Q: The target is a DNA-binding transcriptional regulator of the ArsR family, from an unclassified Ochrobactrum, and the binder is a 75-residue minibinder.

Target sequence: MSENDIFKALADPTRRAIYEKLATGSLNASALREGMEISQPAMSQHLAVLRGASLVREEKRGRFVNYEVDPDGLALMAQWLMKYRAYWPARIDALKDLLKDMDQ

Starting design: SEVKKLLKELYEEQEKNKKPVDELLKKKPEILKKLEGIEGSEKYKKIKEKFAEFESGDYEKLKIFLKVIKAYIEN

Predicted starting complex, target first:
Amino acid sequence: MSENDIFKALADPTRRAIYEKLATGSLNASALREGMEISQPAMSQHLAVLRGASLVREEKRGRFVNYEVDPDGLALMAQWLMKYRAYWPARIDALKDLLKDMDQ
Amino acid sequence: SEVKKLLKELYEEQEKNKKPVDELLKKKPEILKKLEGIEGSEKYKKIKEKFAEFESGDYEKLKIFLKVIKAYIEN
């Protein structure tokens, strides 16, 4: 499982919206669909992609399934962010250096 | 938890680092207009390449990861 798998799963705006709903608490698929213009089969496919990326996990209670944020996906995103802590400041500094002669 | 505390610290650090990038990207059209006189130069090419680094790839990952992490740490 890699941060690229997470990025691909979250590149779809609908899957981002689903994840953000689940960040507020666990929900079943019907509750997730409220306010979204997607079919039940489309929701099921989105949830499968999110589960495959370790972003969402199932909690089964008998015949009912709730979904919740999976801590494994959060840990992978954190690992990527820690790896790139110095990368972004250095790149903005490099661009600023190229531009400073132009302020004259 | 330790994960949530780490995520909050990472989120705050990365948002601080991202802010000057966002501000510079808003000024990009204005900056490139000022540089029309050296269009074709090696310096102009490097400036465009550096802007392109912030408009694709890893910067998109940064934006997306921060958005979803924010949703989690706020709830």

How does the design sit?

A: All structures and outcomes here are computed, and none has been checked by experiment. The binder has three helices. The first runs along the target from Ala78 to Met102, and the second meets the stretch from Trp88 to Asp101. The third touches target Trp80 and Trp88, then crosses a surface that includes Phe7, Leu10 and Met77.

Q: The first step swaps in I64A and F65E. Are they expected to increase affinity?

A: No, a large decrease is expected. Binder Ile64 lies against target Phe7, Leu10 and Arg16, while Phe65 nestles among Glu3, Ile6, Phe7, Met77 and Trp80. After the swaps, the binder cannot be placed with confidence. Shrinking one side chain and charging the other probably undermines this mostly nonpolar patch, though their effects cannot be separated. The starting design remains the current lead.

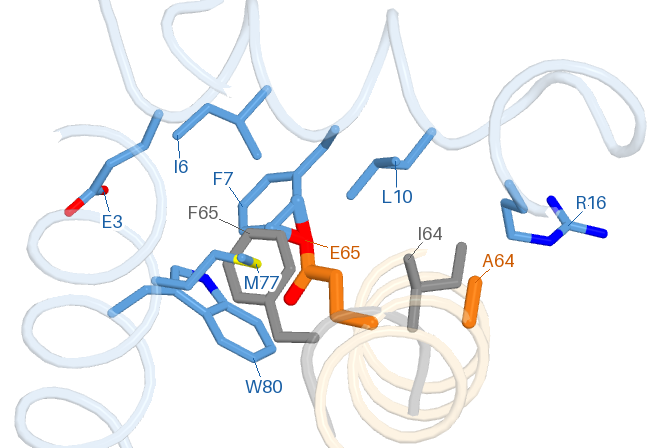
I64A and F65E near target Phe7, Leu10, Met77 and Trp80, with old side chains in gray, new ones in orange and target residues in blue. Dashes in these pictures mark polar contacts in a single prediction; the description keeps to bonds found in a majority of the models.

Q: Tell me what D58L does to affinity.

A: It is predicted to raise it. Asp58, on the third helix, holds a negative charge against target Trp80 and Trp88. Leucine keeps both neighbors and also reaches Tyr84 and Tyr87. A hydrocarbon side chain likely suits this aromatic cluster better than a short carboxylate that needs water or polar partners. D58L joins the current lead.

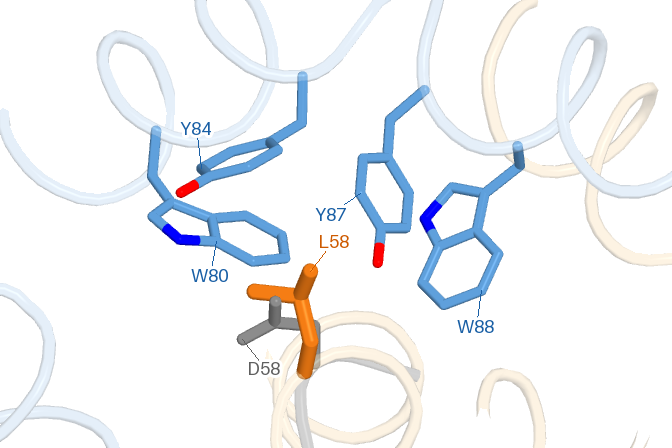
D58L beside target Trp80, Tyr84, Tyr87 and Trp88.

Q: Assess whether L58K with K67E damages binding.

A: It doesn't; predicted binding is stable. Lysine touches the same target rings as Leu58, perhaps because its long carbon stem can stand in for leucine, which aspartate cannot do. Farther along that helix, Lys67's salt bridge to target Glu20 gives way to one between Glu67 and target Arg16. Neither swap is kept.

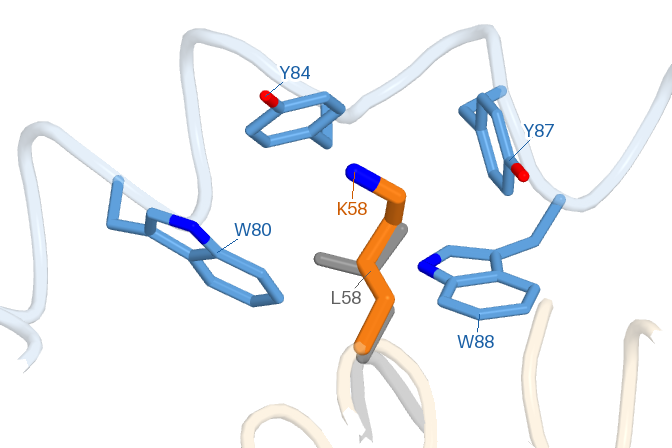
L58K among target Trp80, Tyr84, Tyr87 and Trp88.

Q: Is E60R with K67E an upgrade?

A: No, more of a predicted sidegrade, and neither is kept. Binder position 60 touches target Phe7 with either charge. Glu67 again pairs with target Arg16, although it also sits near the like-charged Glu20. With both an acid and a base nearby, this position seems able to find a partner either way.

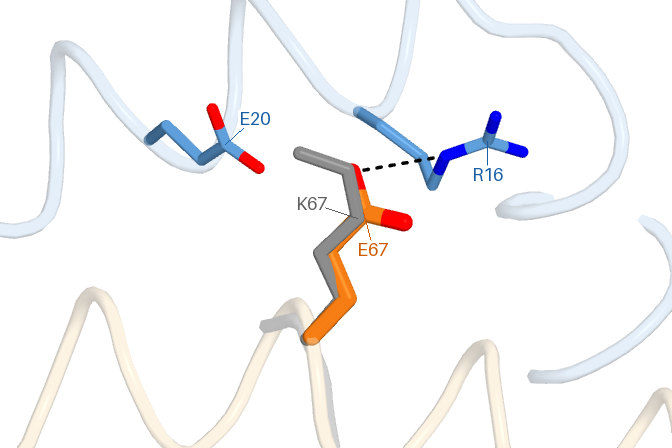
K67E between target Arg16 and Glu20.

Q: Is L62M expected to increase affinity?

A: No change is expected. On the third helix, methionine rests against target Trp80 and Trp88 just as leucine does, a plausible exchange between nonpolar side chains of similar size. Binder Asn17 also gains contact with Trp88, but Leu62 stays.

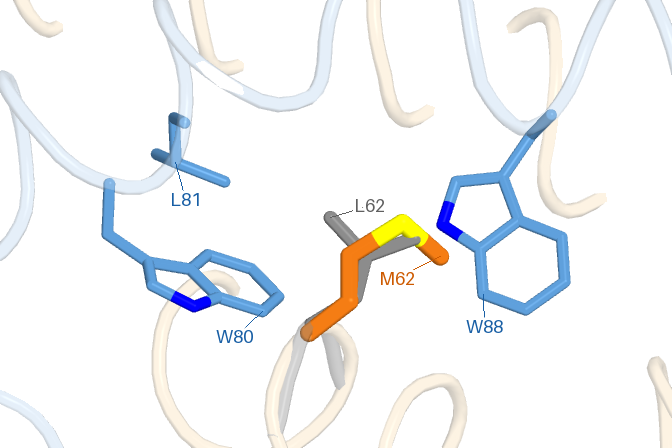
L62M near target Trp80, Leu81 and Trp88.

Q: What do K61L and K67H do to affinity?

A: They leave it about unchanged in the prediction. Leu61 retains Lys61's contact with target Phe7 and Trp80 but loses its salt bridge to Glu3 and hydrogen bond to Asn4. His67 meets target Glu20 through a hydrogen bond instead of a salt bridge. Those charge pairs appear dispensable here. Neither swap is carried forward.

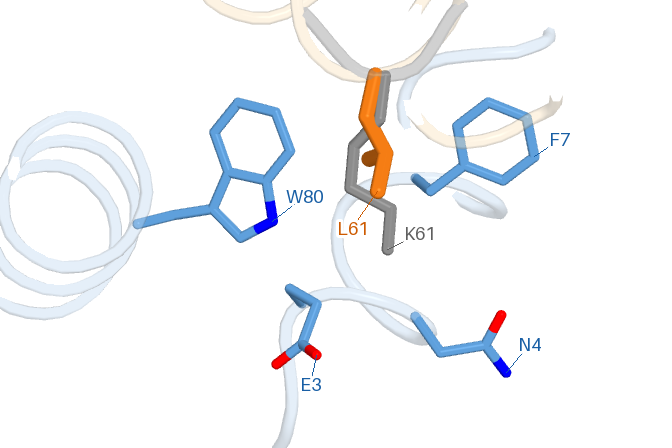
K61L beside target Glu3, Asn4, Phe7 and Trp80.

Q: Does E60P damage binding?

A: It doesn't; modelled binding holds steady. Proline touches target Phe7, as glutamate does. Proline often disrupts helices, but this position lies near the start of the third helix, where it may be easier to accommodate. The current lead keeps Glu60.

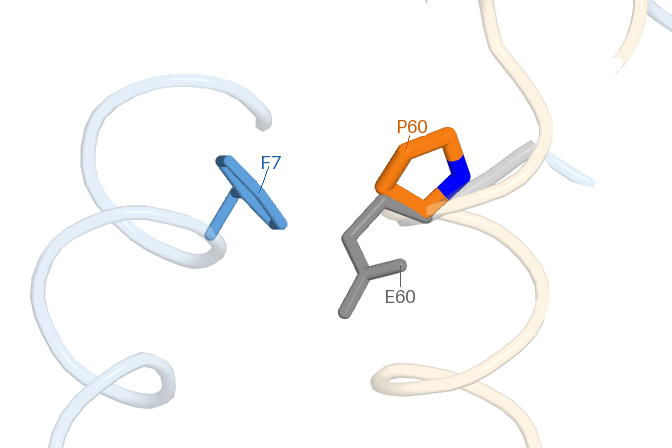
E60P next to target Phe7.

Q: Is E13Y with F65V an upgrade?

A: No, it is predicted to be a sidegrade. On the first helix, Tyr13 still touches target Arg85 but cannot form Glu13's salt bridge. Val65 loses target Glu3 and Ile6, keeps Phe7, Met77 and Trp80, and adds Leu81. A smaller nonpolar residue thus seems workable at 65, at least in this pairing. Neither swap is adopted.

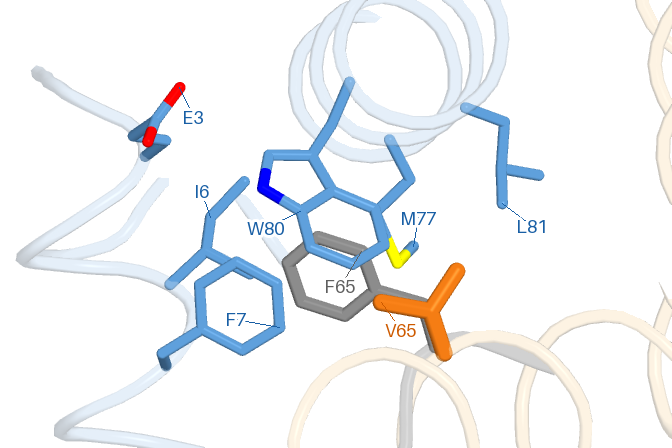
F65V among target Glu3, Ile6, Phe7, Met77, Trp80 and Leu81.

Q: Are K50I and F65Y expected to increase affinity?

A: Yes, a large increase is expected. On the second helix, Ile50 keeps Lys50's contacts with target Ala94 and Leu95 and also leans against Arg91, without bringing a positive charge near it. Tyr65 retains phenylalanine's neighbors, reaches target Leu10 and forms a hydrogen bond to the backbone of target Glu3. Elsewhere, binder Ile47 gains contact with target Leu95, and binder Glu53 hydrogen-bonds to target Tyr87.

Better nonpolar coverage and the added hydrogen bonds could both contribute, so neither swap can take the credit alone. Both join D58L in the current lead.

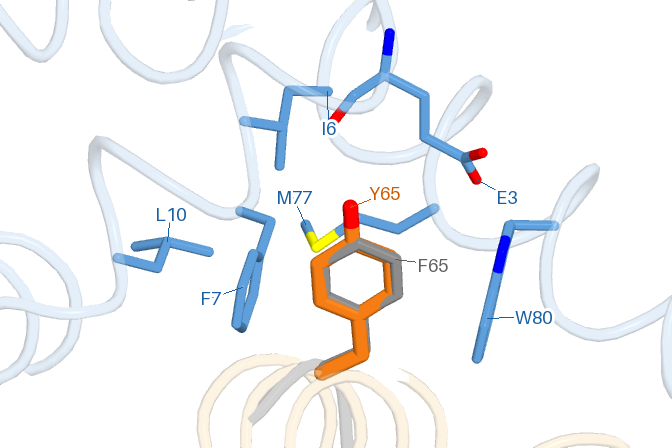
F65Y surrounded by target Glu3, Ile6, Phe7, Leu10, Met77 and Trp80.

Q: Tell me what Y59F does to affinity.

A: It leaves predicted affinity where it is. Either ring lies against target Trp88, which suggests that the hydroxyl adds little at this spot on the third helix. Tyr59 stays.

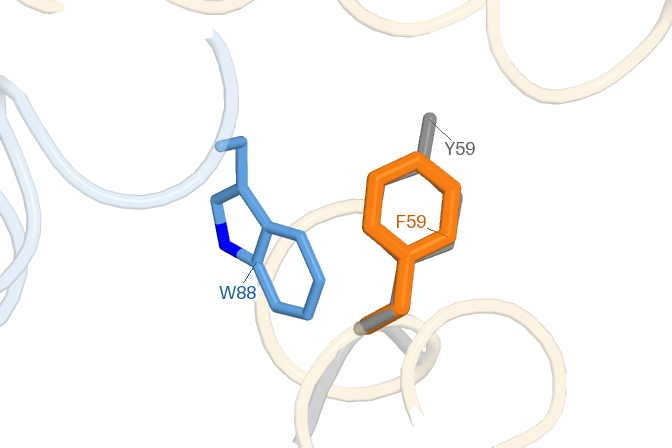
Y59F against target Trp88.

Q: Assess whether E13Q damages binding.

A: It doesn't; binding is predicted to be stable. Glutamine stays in contact with target Arg85 but gives up the salt bridge. As with tyrosine at this position, the charge pair seems optional. The swap is not kept.

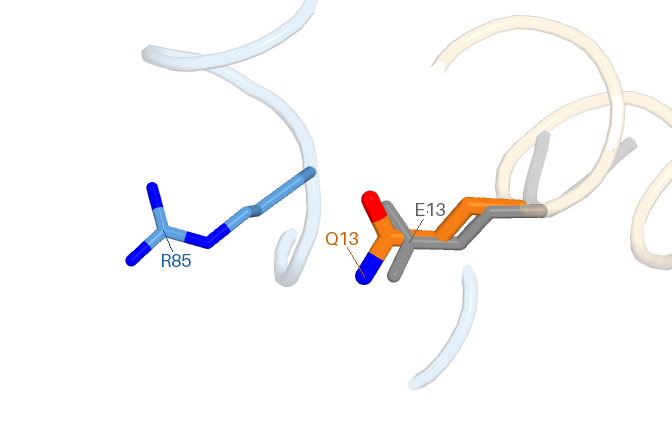
E13Q beside target Arg85.

Q: Is L7M with F51H an upgrade?

A: No, a predicted downgrade. Near the start of the first helix, Met7 preserves leucine's contacts with target Leu74 and Ala78. On the second helix, Phe51 rests against target Leu95, whereas the more polar His51 finds no lasting partner. Binder Gln14 and Lys43 also lose hydrogen bonds to the target backbone. Losing the phenylalanine is a plausible cause, but it is not tested alone. Both swaps are dropped.

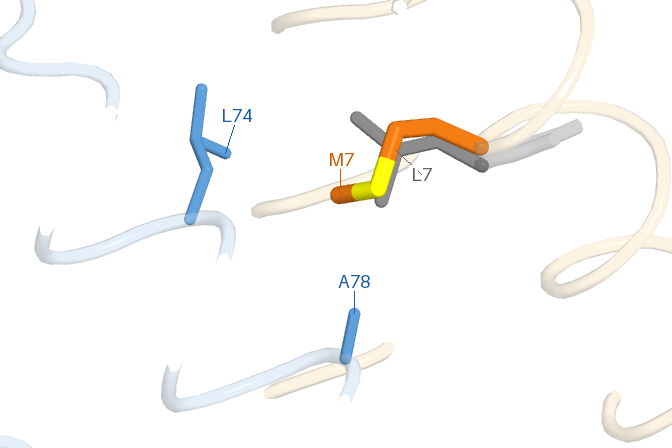
L7M near target Leu74 and Ala78.

Q: Should F54M with G57S increase affinity?

A: No change is expected. At the end of the second helix, Met54 keeps phenylalanine's contacts with target Trp88, Ile92 and Leu95 but loses Arg91. Ser57 reaches target Phe7, which glycine only grazes. Methionine appears to cover enough of the nonpolar surface, though a loss and a gain could be cancelling. The current lead stands.

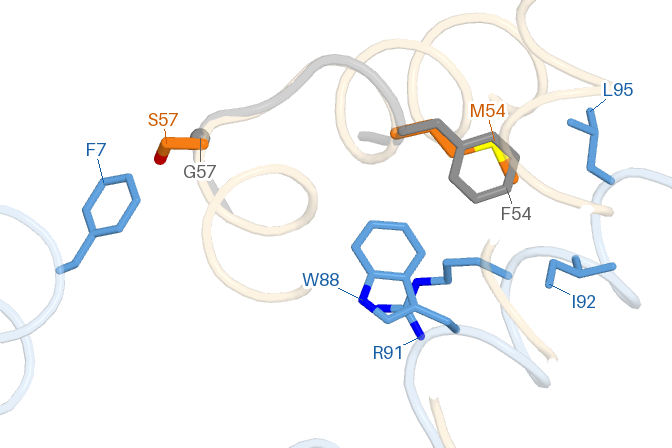
F54M and G57S with target Phe7, Trp88, Arg91, Ile92 and Leu95.

Q: What do V21L and L66F do to affinity?

A: They are predicted to leave it about the same. Binder position 21, on the first helix, touches target Ile92 with either side chain. Phe66, on the third, makes fuller contact with target Leu81 than leucine does. Meanwhile, binder Leu10, Gln14 and Asn17 each lose a contact, so the extra bulk may only redistribute the fit. Neither swap is kept.

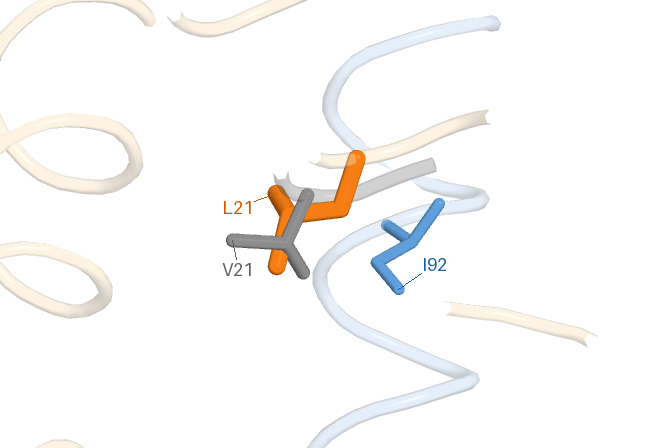
V21L next to target Ile92.

Q: Does E60F with I64E damage binding?

A: It does; predicted binding suffers badly. Phe60 settles against target Phe7, which Glu60 only brushes in the current lead. Glu64 gains a salt bridge to target Arg16 but abandons isoleucine's contacts with Phe7 and Leu10, and binder Lys67 loses its bridge to target Glu20.

Position 60 tolerates arginine and proline, while both steps that remove Ile64 fare far worse. That points to a need for nonpolar bulk at 64, although neither step isolates it. Both swaps are discarded.

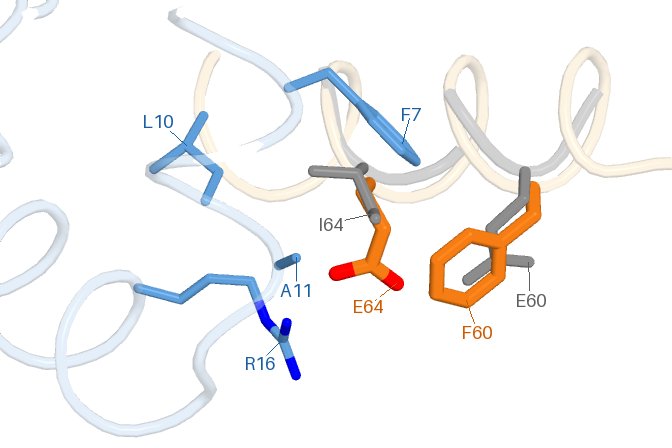
E60F and I64E near target Phe7, Leu10, Ala11 and Arg16.

Q: Is N17Q with K61R an upgrade?

A: No, the prediction is a sidegrade. On the first helix, Gln17 touches target Pro89 and Ile92 as asparagine does. Arg61 stays against target Phe7 and Trp80, exchanging the salt bridge with Glu3 for a hydrogen bond to its backbone. These conservative swaps preserve much of the fit, and neither is retained.

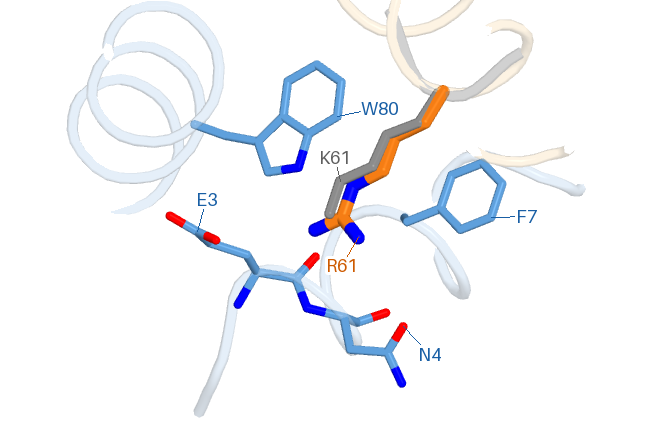
K61R beside target Glu3, Asn4, Phe7 and Trp80.

Q: Are N17G and V68I expected to increase affinity?

A: No, a decrease is expected. Gly17 loses target Pro89 and only skims Ile92, and glycine may also loosen the helix. Binder Gln14 loses its hydrogen bond to the backbone of target Arg85, and binder Ile31 and Lys34 slip off target Met102. On the third helix, Ile68 keeps valine's contacts with target Leu10, Arg16, Tyr19 and Met77. Glycine is the likelier cause, but crowding by isoleucine cannot be excluded. Neither swap is kept.

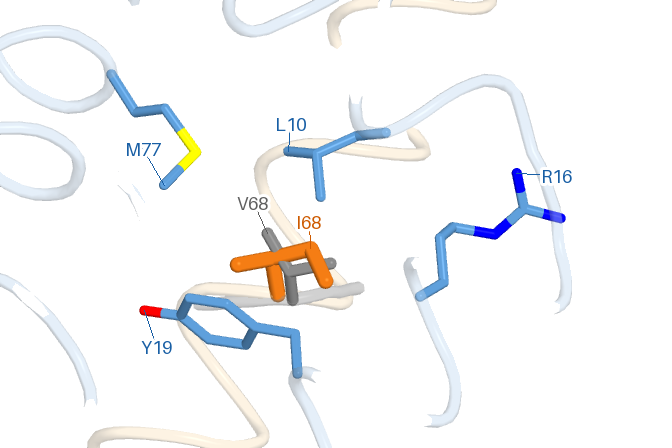
V68I among target Leu10, Arg16, Tyr19 and Met77.

Q: Tell me what K34M does to affinity.

A: It leaves it unchanged in the model. Lys34, late in the first helix, touches target Met102, while methionine makes no persistent contact with the target. This peripheral contact appears to matter little, and Lys34 stays.

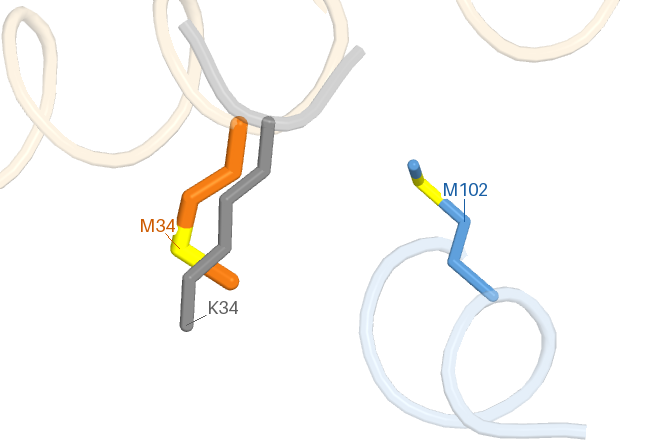
K34M near target Met102.

Q: Which design is best overall?

A: The one carrying D58L, K50I and F65Y. It has a confidently modelled interface and is predicted to bind far better than the starting design.

Final sequence: SEVKKLLKELYEEQEKNKKPVDELLKKKPEILKKLEGIEGSEKYKKIKEIFAEFESGLYEKLKIYLKVIKAYIEN

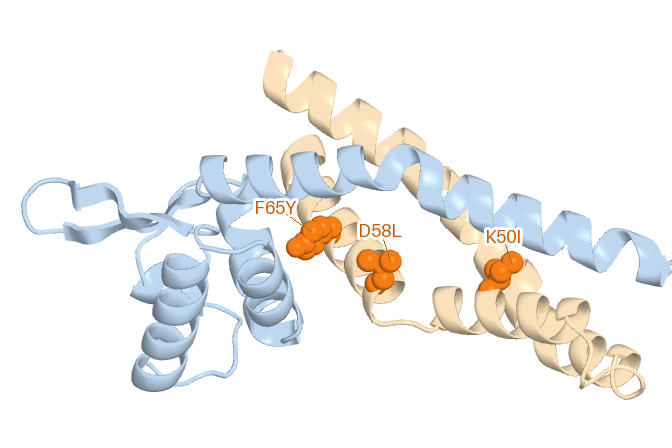
The final complex, with the target in pale blue, the binder in pale orange and the side chains that differ from the start as orange spheres.

Q: What does this target want from a binder?

A: The predictions favor nonpolar coverage of the target's helices. Around target Phe7, Leu10, Met77 and Trp80, they favor isoleucine at binder position 64 and a nonpolar body at 65, where tyrosine can also hydrogen-bond to the backbone of target Glu3. Against target Trp80, Tyr84 and Trp88, position 58 does better with leucine than with aspartate, and lysine's long stem also appears to serve. Along target Ile92 and Leu95, the favored set is isoleucine at 50, phenylalanine at 51 and phenylalanine or methionine at 54, with asparagine or glutamine at 17.

Binder positions 13, 34, 60, 61 and 67 look permissive, and removing or rearranging their salt bridges, where present, changes little. The predictions argue against alanine at 64, glutamate at 64 or 65, histidine at 51 and glycine at 17, though each appears only alongside another swap. Above all, they favor keeping nonpolar contact intact over trading it for a salt bridge.